# Editing a minibinder against Cas2

The target is the CRISPR-associated endoribonuclease Cas2 from Nitrospira.

Target sequence: MRHHYLVTYDIADPKRLRRVFKTMKGFGAHVQFSVFQCDLPDIDLVRMKAALTDIIDLREDQVLIIDLGSADSNPIKRIESMGIKAELEARRARVV

Starting binder: EPKLYKSERQFLGSRLAFRGIKALIELARAKGRSFAELMAAIGQFLRDLKVIEELLNAAPDDPEDPDGFSASEIRELFAPAYDHAASILN

A model of the two together, with the target as the first chain:
């Protein structure tokens, strides 16, 4: 099953940012800045997450993955994050 | 206030784009908005961001050039784009 995804990331280091950008070009189309649109089967979503995990610093970087292709009655459940946001999901405040 | 190299403008813009989208998600959640309303707001934000990115990419890659952009000037471009998108959710 293929889903459409919007992927955005906040990478604190310019060298890692460049590596993330190059990796994401292998998975989707660049929209602007740190935003990509991807059309992926489930296996490639897993591959994308693995590739990003090899690059990002989970303590200071964040990735958001928004599932666009599902008719889900709870759209918030369609949003995944990796890195610093995953540690802050219990908090209400914006990360600076 | 110093003007930024092109790579620095892209770096800052990438951080601001992410933060804007995250803030729209949080606002939509706080206001109890539908996924469709959230995506409309994100879509508007991204349309405005495309214009901002084109402006930043066209600006001189020379911190000495007064036609460049400082960090504060870039934040001033992003703020109204965020506010416009957020108005869809308020």
């Amino acid at each position: 099953m293929r889903h459409h995804y919007l992927v955005t990331y906040d990478i604190a280091d310019p060298k890692r940012l460049r590596r993330v950008f190059k990796t994401m070009k292998g998975f989707g189309a660049h929209v602007q800045f740190s935003v990509f649109q991807c059309d992926l089967p489930d296996i490639d979503l897993v591959r994308m997450k693995a590739a990003l995990t090899d690059i990002i610093d989970l303590r200071e970087d964040q990735v958001l993955i928004i599932d666009l292709g599902s008719a889900d009655s709870n759209p918030i459940k369609r949003i995944e994050s990796m890195g610093i946001k995953a540690e802050l999901e219990a908090r209400r405040a914006r990360v600076v | 206030e110093p003007k930024l190299y092109k790579s620095e403008r892209q770096f800052l813009g990438s951080r601001l784009a992410f933060r804007g989208i995250k803030a729209l998600i949080e606002l939509a959640r706080a206001k109890g908005r539908s996924f469709a309303e959230l995506m409309a707001a994100i879509g508007q934000f991204l349309r405005d961001l495309k214009v901002i990115e084109e402006l930043l990419n066209a600006a001189p890659d020379d911190p000495e050039d007064p036609d460049g952009f400082s960090a504060s000037e870039i934040r001033e471009l992003f703020a109204p784009a965020y506010d416009h998108a957020a108005s869809i959710l308020n």

All structures here are computed, and every verdict on binding is a prediction from a modelled interface, not a measurement.

## Across the binder's three helices

Q: What happens if we change binder phenylalanine 78 to isoleucine?

A: Predicted affinity falls sharply against the parent, the best design so far, which here is the starting binder. Phe78, in helix 3, rests against the target's loop residue Phe33, and isoleucine loses that contact, probably for lack of reach. New contacts elsewhere do not compensate, so the parent stays.

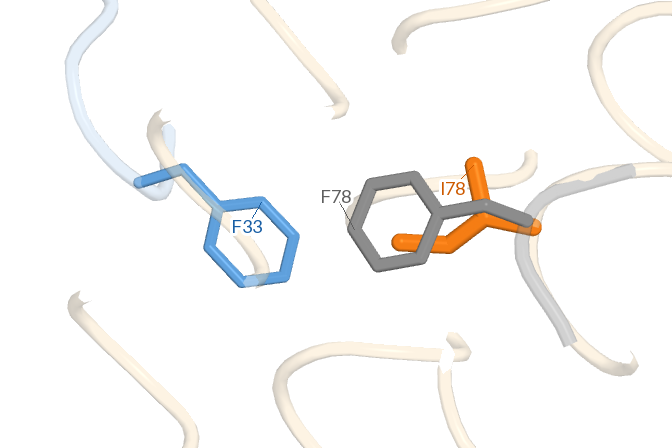
Phenylalanine 78 to isoleucine beside target Phe33, with the old side chain gray, the new one orange and target residues blue. Only one of the repeated predictions is pictured each time, with dashes for its possible hydrogen bonds; the text goes by what most predictions agree on, which may be fewer bonds.

Q: What about alanine 23 to aspartate, arginine 29 to serine and leucine 46 to valine?

A: The modelled interface deteriorates badly. In helix 2, Leu46 nestles against target Leu6, Gln32 and Val35, whereas the shorter valine only grazes Val31 and Gln32. The other two positions, in helix 1, make little or no contact. Lost packing is a plausible cause, though no edit is tested alone.

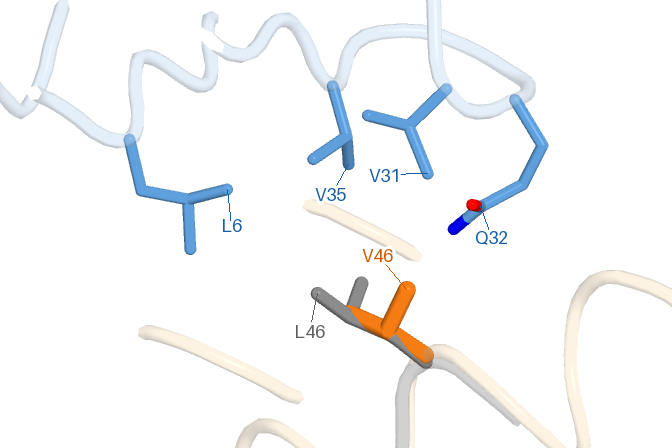
Leucine 46 to valine, with target Leu6, Val31, Gln32 and Val35.

Q: Does lysine 6 to leucine matter?

A: Predicted affinity holds level. Neither side chain keeps a contact with the target from this spot in helix 1, and the edit is not kept.

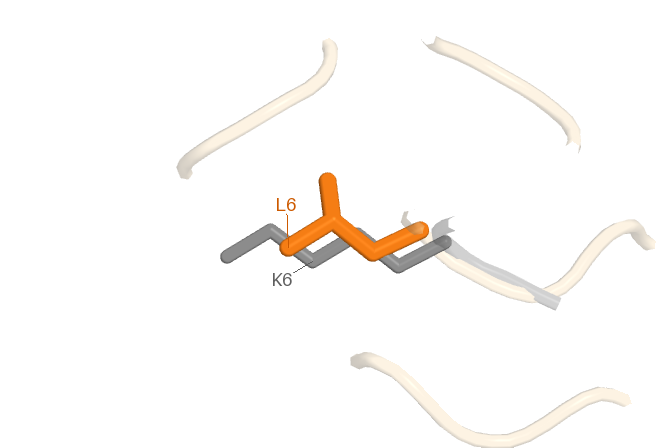
Lysine 6 to leucine, with no target residue near enough to draw.

## Helices 1 and 2 against the target's strands and loops

Q: How does a candidate fare with arginine 15 to glutamate, arginine 47 to alanine and leucine 49 to phenylalanine?

A: It underperforms heavily in silico. Arg15, in helix 1, forms a salt bridge with Asp10 on a target strand, and glutamate puts a like charge there instead, the likeliest culprit. In helix 2, Phe49 keeps leucine's contacts with target Gln32 and Phe33, while Ala47 gives up only a faint touch.

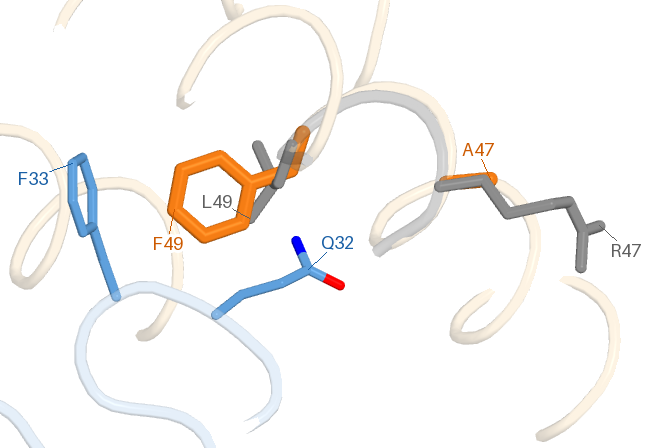
Leucine 49 to phenylalanine and arginine 47 to alanine, with target Gln32 and Phe33.

Q: Suppose we change arginine 15 to tyrosine, leucine 38 to asparagine and leucine 49 to alanine?

A: The candidate is far less likely to bind, by the model. It cannot be placed reliably on the target, so its contacts are unknown. The edits remove the charge that pairs with target Asp10 and two hydrophobic side chains, and any of these losses may contribute.

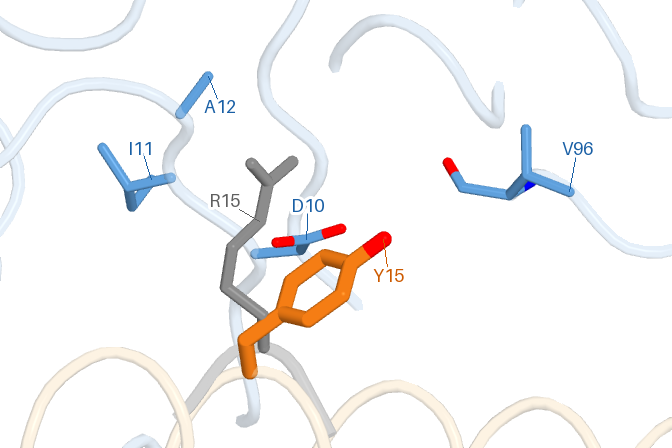
Arginine 15 to tyrosine, laid onto the parent's pose, near target Asp10, Ile11 and Ala12.

Q: And arginine 15 to alanine, arginine 19 to isoleucine and glutamate 53 to glutamine?

A: Predicted affinity drops steeply, again without a trustworthy pose. Both of the parent's arginines form salt bridges with target Asp10, which now has neither partner. Glu53, in helix 2, hydrogen-bonds to the backbone of target Phe33, and whether glutamine could do so here is unknown.

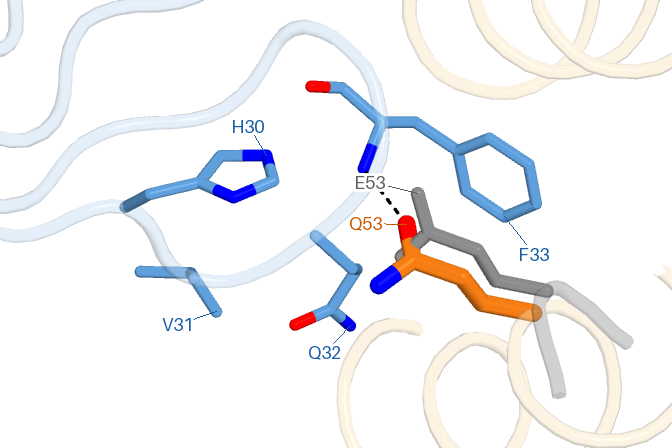
Glutamate 53 to glutamine, with target His30, Val31, Gln32 and Phe33.

Q: What follows from arginine 15 to tryptophan, phenylalanine 18 to methionine and lysine 22 to tyrosine?

A: The candidate does far worse in silico, and its placement is uncertain. In the parent, Phe18 lies across target Thr8, Tyr9, Asp10, Gln62 and Leu64. Flexible methionine may cover this strand surface poorly, but both neighbouring edits on helix 1 also remove polar contacts.

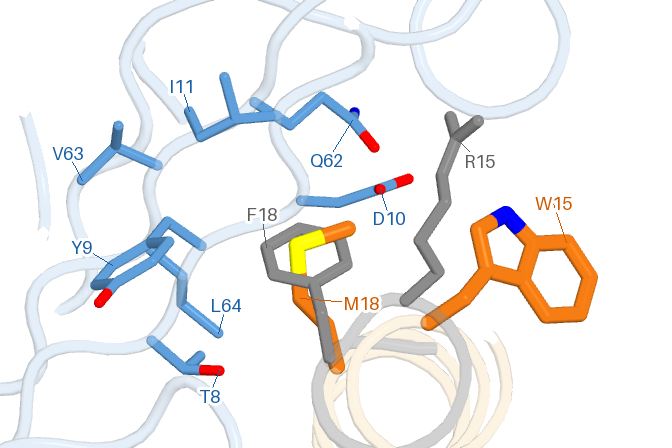
Phenylalanine 18 to methionine and arginine 15 to tryptophan, with target Thr8, Tyr9, Asp10, Gln62 and Leu64.

Q: What do arginine 15 to leucine, phenylalanine 35 to isoleucine and leucine 49 to valine do?

A: They make the modelled interface much worse. The binder shifts, and Leu15 touches target Asp10 without pairing with its charge. Phe35, in helix 2, contacts target Ile66, Pro75 and Arg78, while isoleucine retains only Pro75. Val49 keeps leucine's partners, so suspicion falls on the other two edits.

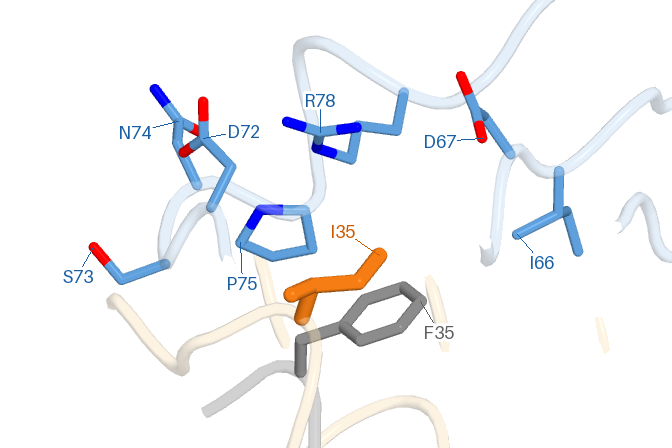
Phenylalanine 35 to isoleucine, with target Ile66, Pro75 and Arg78.

Q: Where do arginine 15 to tyrosine, lysine 22 to tyrosine and arginine 29 to leucine leave us?

A: Far below the parent in predicted affinity. Tyr22 adds packing on target Leu88, and Leu29 settles against target Ile76. However, the hydrogen bond from Lys22 to target Gln62 and the Arg15 salt bridge both vanish. Extra hydrophobic contact apparently cannot make up for what is lost.

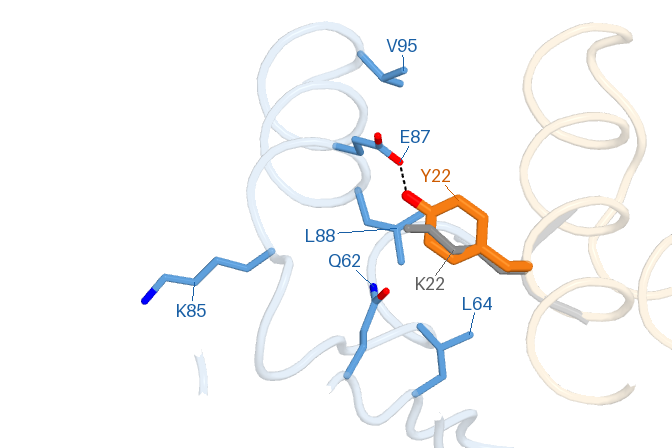
Lysine 22 to tyrosine, with target Gln62, Leu64 and Leu88.

Q: How much does isoleucine 21 to threonine change on its own?

A: A great deal, as predicted affinity plunges. Ile21, in helix 1, sits against target Thr8, whereas threonine only brushes Thr8 and Ile66. The smaller, more polar side chain probably leaves this patch underfilled.

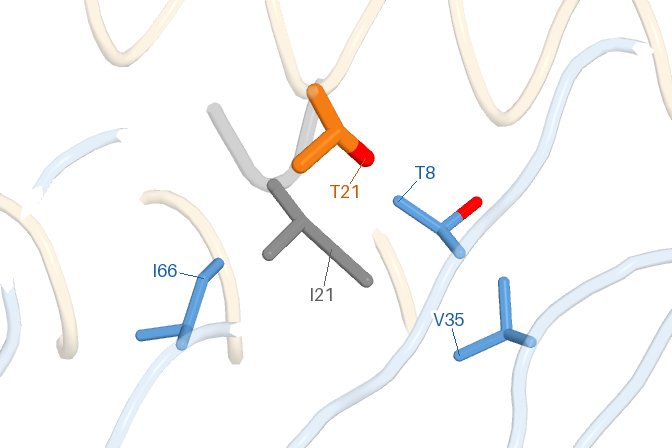
Isoleucine 21 to threonine, with target Thr8, Val35 and Ile66.

Q: What if helix 2 takes phenylalanine 35 to leucine, leucine 46 to glutamine and leucine 56 to asparagine?

A: Binding becomes much less likely, by the model. Leu35 holds only target Pro75, Gln46 loses target Leu6 and Val35, and Asn56 lets go of target Phe33. Hydrophobic packing thins at all three sites, so the blame may be shared.

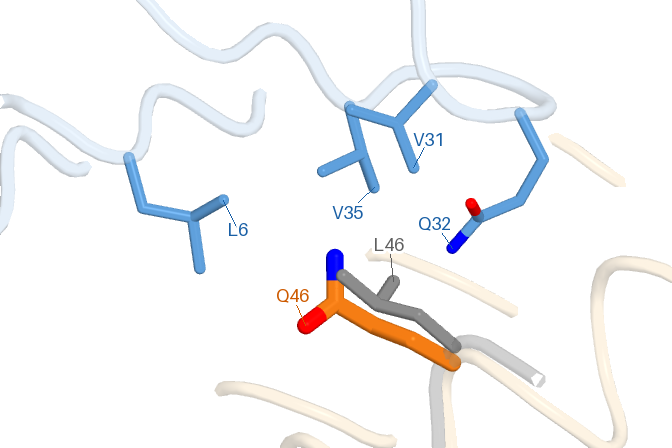
Leucine 46 to glutamine, with target Leu6, Val31, Gln32 and Val35.

Q: What is the effect of lysine 22 to histidine alone?

A: The modelled interface is about as good as before, and the parent stays. Histidine still leans on target Leu64 but drops the hydrogen bond to Gln62. That bond therefore looks dispensable, which points to the accompanying edits in the two Tyr22 candidates, although tyrosine itself is never tested alone.

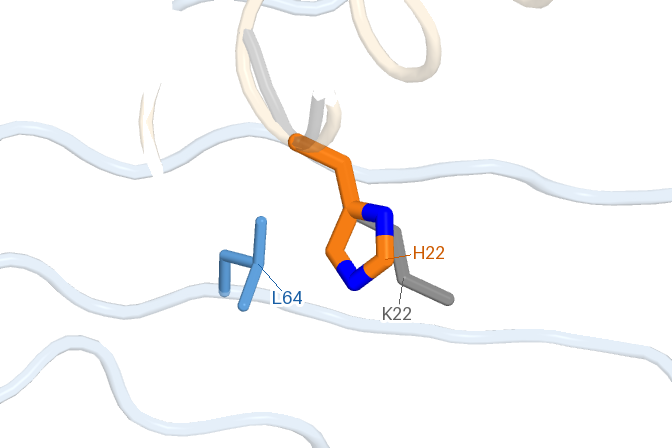
Lysine 22 to histidine beside target Leu64, with the parent laid onto the new pose.

## The target's loops and the surfaces beside them

Q: How do phenylalanine 11 to arginine, serine 14 to aspartate and serine 34 to glycine compare with the parent?

A: They perform about equally in silico and are not kept. In helix 1, Arg11 gives up phenylalanine's packing on target Ala12, Asp13 and Leu17, but keeps Pro14 and hydrogen-bonds to the Ala12 backbone. Asp14 retains serine's contact with target Ser34 and adds Phe33. Binder position 34, in a loop, makes no lasting contact. Gains and losses may cancel.

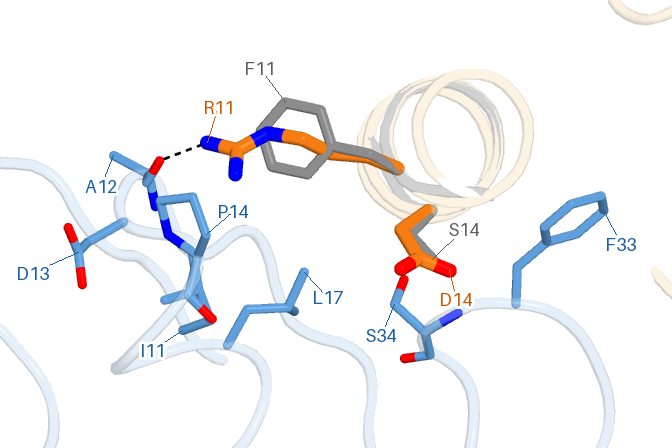
Phenylalanine 11 to arginine and serine 14 to aspartate near target Ala12, Pro14, Phe33 and Ser34, with the parent laid onto the new pose.

Q: What comes of glutamate 26 to arginine, phenylalanine 35 to arginine and leucine 56 to valine?

A: Predicted affinity falls a long way. The pose moves, Arg35 merely skims target Asp67 in place of phenylalanine's packing, and Val56 no longer reaches target Phe33. Position 26, in helix 1, stays clear of the target, so the two lost hydrophobic contacts seem the better explanation.

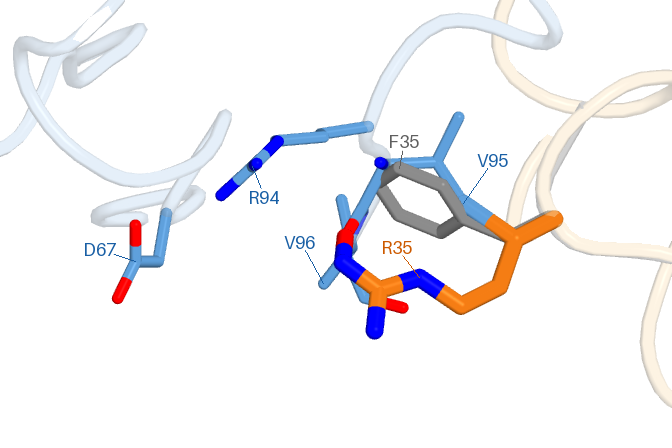
Phenylalanine 35 to arginine near target Asp67, Arg94, Val95 and Val96, with the parent laid onto the new pose.

Q: What about glycine 20 to alanine and leucine 38 to isoleucine, together with phenylalanine 78 to isoleucine?

A: The candidate underperforms in silico. Ile78 again loses target Phe33, as does binder Ala17, and neither Ala20 nor Ile38 holds a target contact. The decline is milder than with Ile78 alone, which the contacts do not explain.

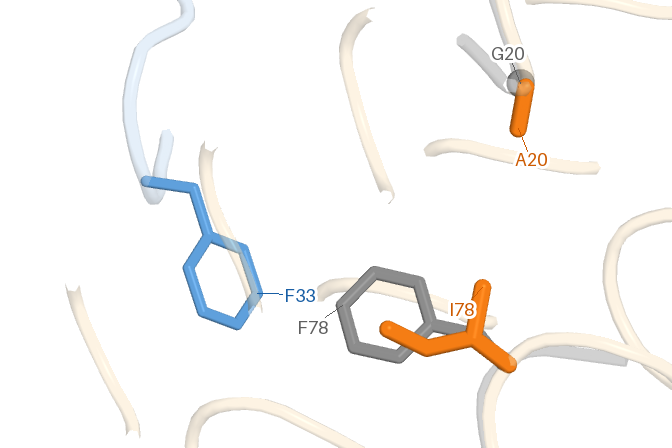
Phenylalanine 78 to isoleucine and glycine 20 to alanine, with target Phe33.

Q: Suppose we combine arginine 15 to glutamate, glutamate 26 to glutamine and isoleucine 52 to aspartate?

A: The modelled interface deteriorates severely. Glu15 hardly meets target Asp10, consistent with repulsion between two acids. Asp52, in helix 2, loses isoleucine's light touch on target Phe33, and Gln26 gains only glancing contacts. Every candidate lacking Arg15 fares badly, though each carries other edits too.

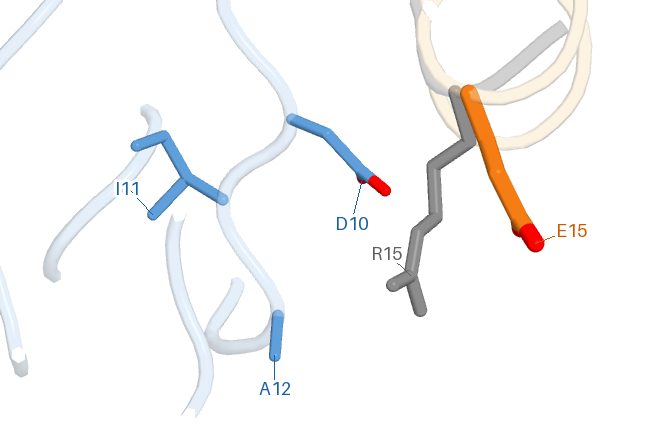
Arginine 15 to glutamate, with target Asp10, Ile11 and Ala12.

Q: What results from lysine 22 to leucine, phenylalanine 35 to serine and isoleucine 42 to phenylalanine?

A: A large fall in predicted affinity. Leu22 keeps target Leu64, and Phe42, in helix 2, packs against target Leu6, Ile66 and Ile76. Ser35 hydrogen-bonds to the target's Ile76 backbone but abandons phenylalanine's partners. The new contacts apparently cannot replace that ring, though the edits cannot be separated.

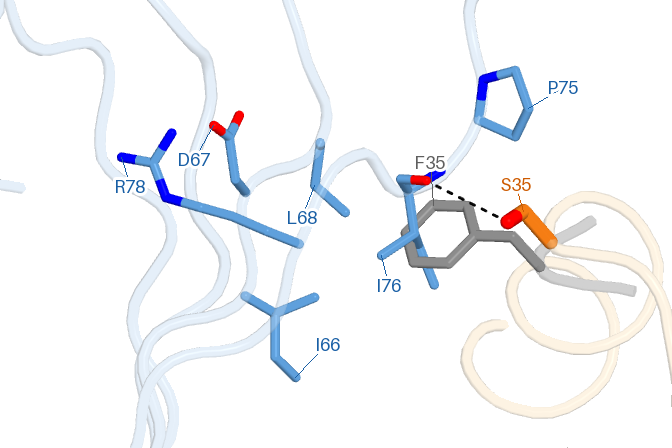
Phenylalanine 35 to serine, with target Ile66, Pro75, Ile76 and Arg78.

Q: What does serine 14 to phenylalanine do by itself?

A: Predicted affinity rises, and this candidate becomes the parent. Serine contacts only target Ser34. Phenylalanine keeps the backbone hydrogen bond to that residue and extends to target Tyr9, Leu17, Phe21 and Phe33. Filling this largely aromatic pocket probably outweighs the contacts that binder Gln10 and Leu46 lose. Aspartate, tried here alongside other edits, reaches only the pocket's edge.

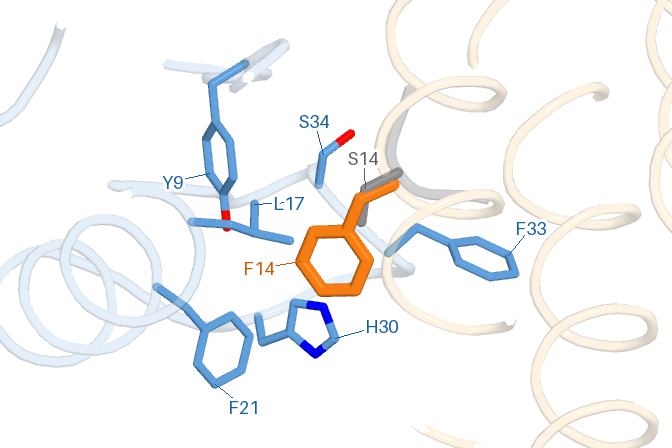
Serine 14 to phenylalanine, with target Tyr9, Leu17, Phe21, Phe33 and Ser34.

Q: With Phe14 in place, what about arginine 9 to methionine, methionine 39 to isoleucine and proline 80 to arginine?

A: The modelled interface improves, and all three edits are kept. In helix 2, Ile39 packs against target Leu68, where this parent's methionine meets Ile66. Positions 9 and 80, in helices 1 and 3, have no lasting target contact. So modest a change in contacts does not explain the gain, and no single edit can take the credit.

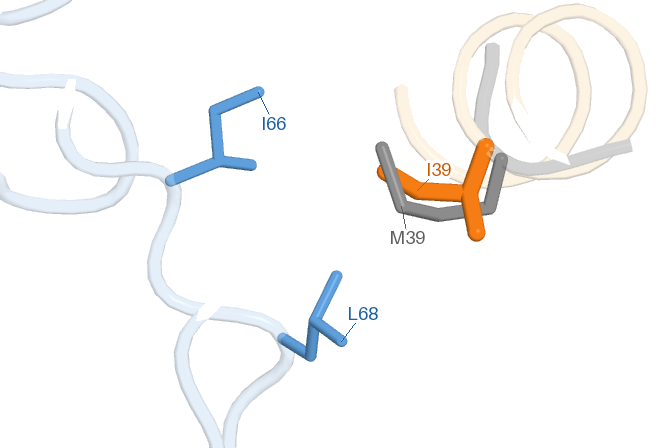
Methionine 39 to isoleucine, with target Ile66 and Leu68.

## What this target asks of a binder

The best design carries Met9, Phe14, Ile39 and Arg80. It far outperforms the starting binder in silico, with a confidently modelled interface.

Final binder: EPKLYKSEMQFLGFRLAFRGIKALIELARAKGRSFAELIAAIGQFLRDLKVIEELLNAAPDDPEDPDGFSASEIRELFARAYDHAASILN

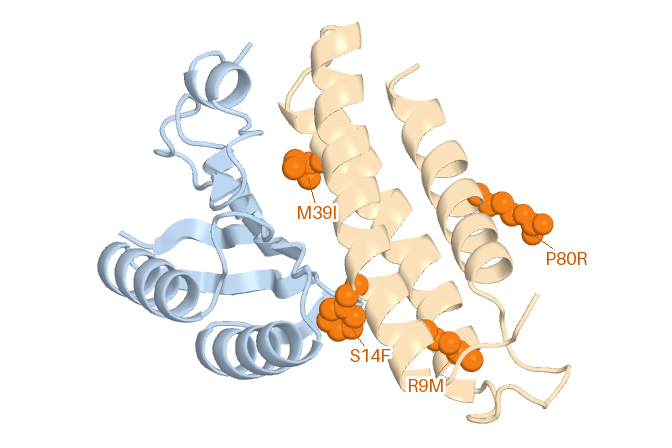
The final complex, with the target pale blue, the binder pale orange and the side chains that differ from the start as orange spheres.

The predictions favor large hydrophobic side chains at three binder positions supported by single edits: phenylalanine at 14 in the pocket by target Tyr9, Leu17 and Phe21, isoleucine at 21 against target Thr8, and phenylalanine at 78 against target Phe33.

On the weaker evidence of combined edits, they favor keeping Arg15 opposite target Asp10, Phe18 across the target's strands, Phe35 by target Ile66 and Arg78, Leu46 by target Leu6 and Val35, and Leu56 against target Phe33. Binder positions 6 and 22 tolerate the single edits tried. The changes to avoid, by the model, are an acid or other loss of positive charge facing target Asp10, and smaller or more polar replacements for these hydrophobic anchors.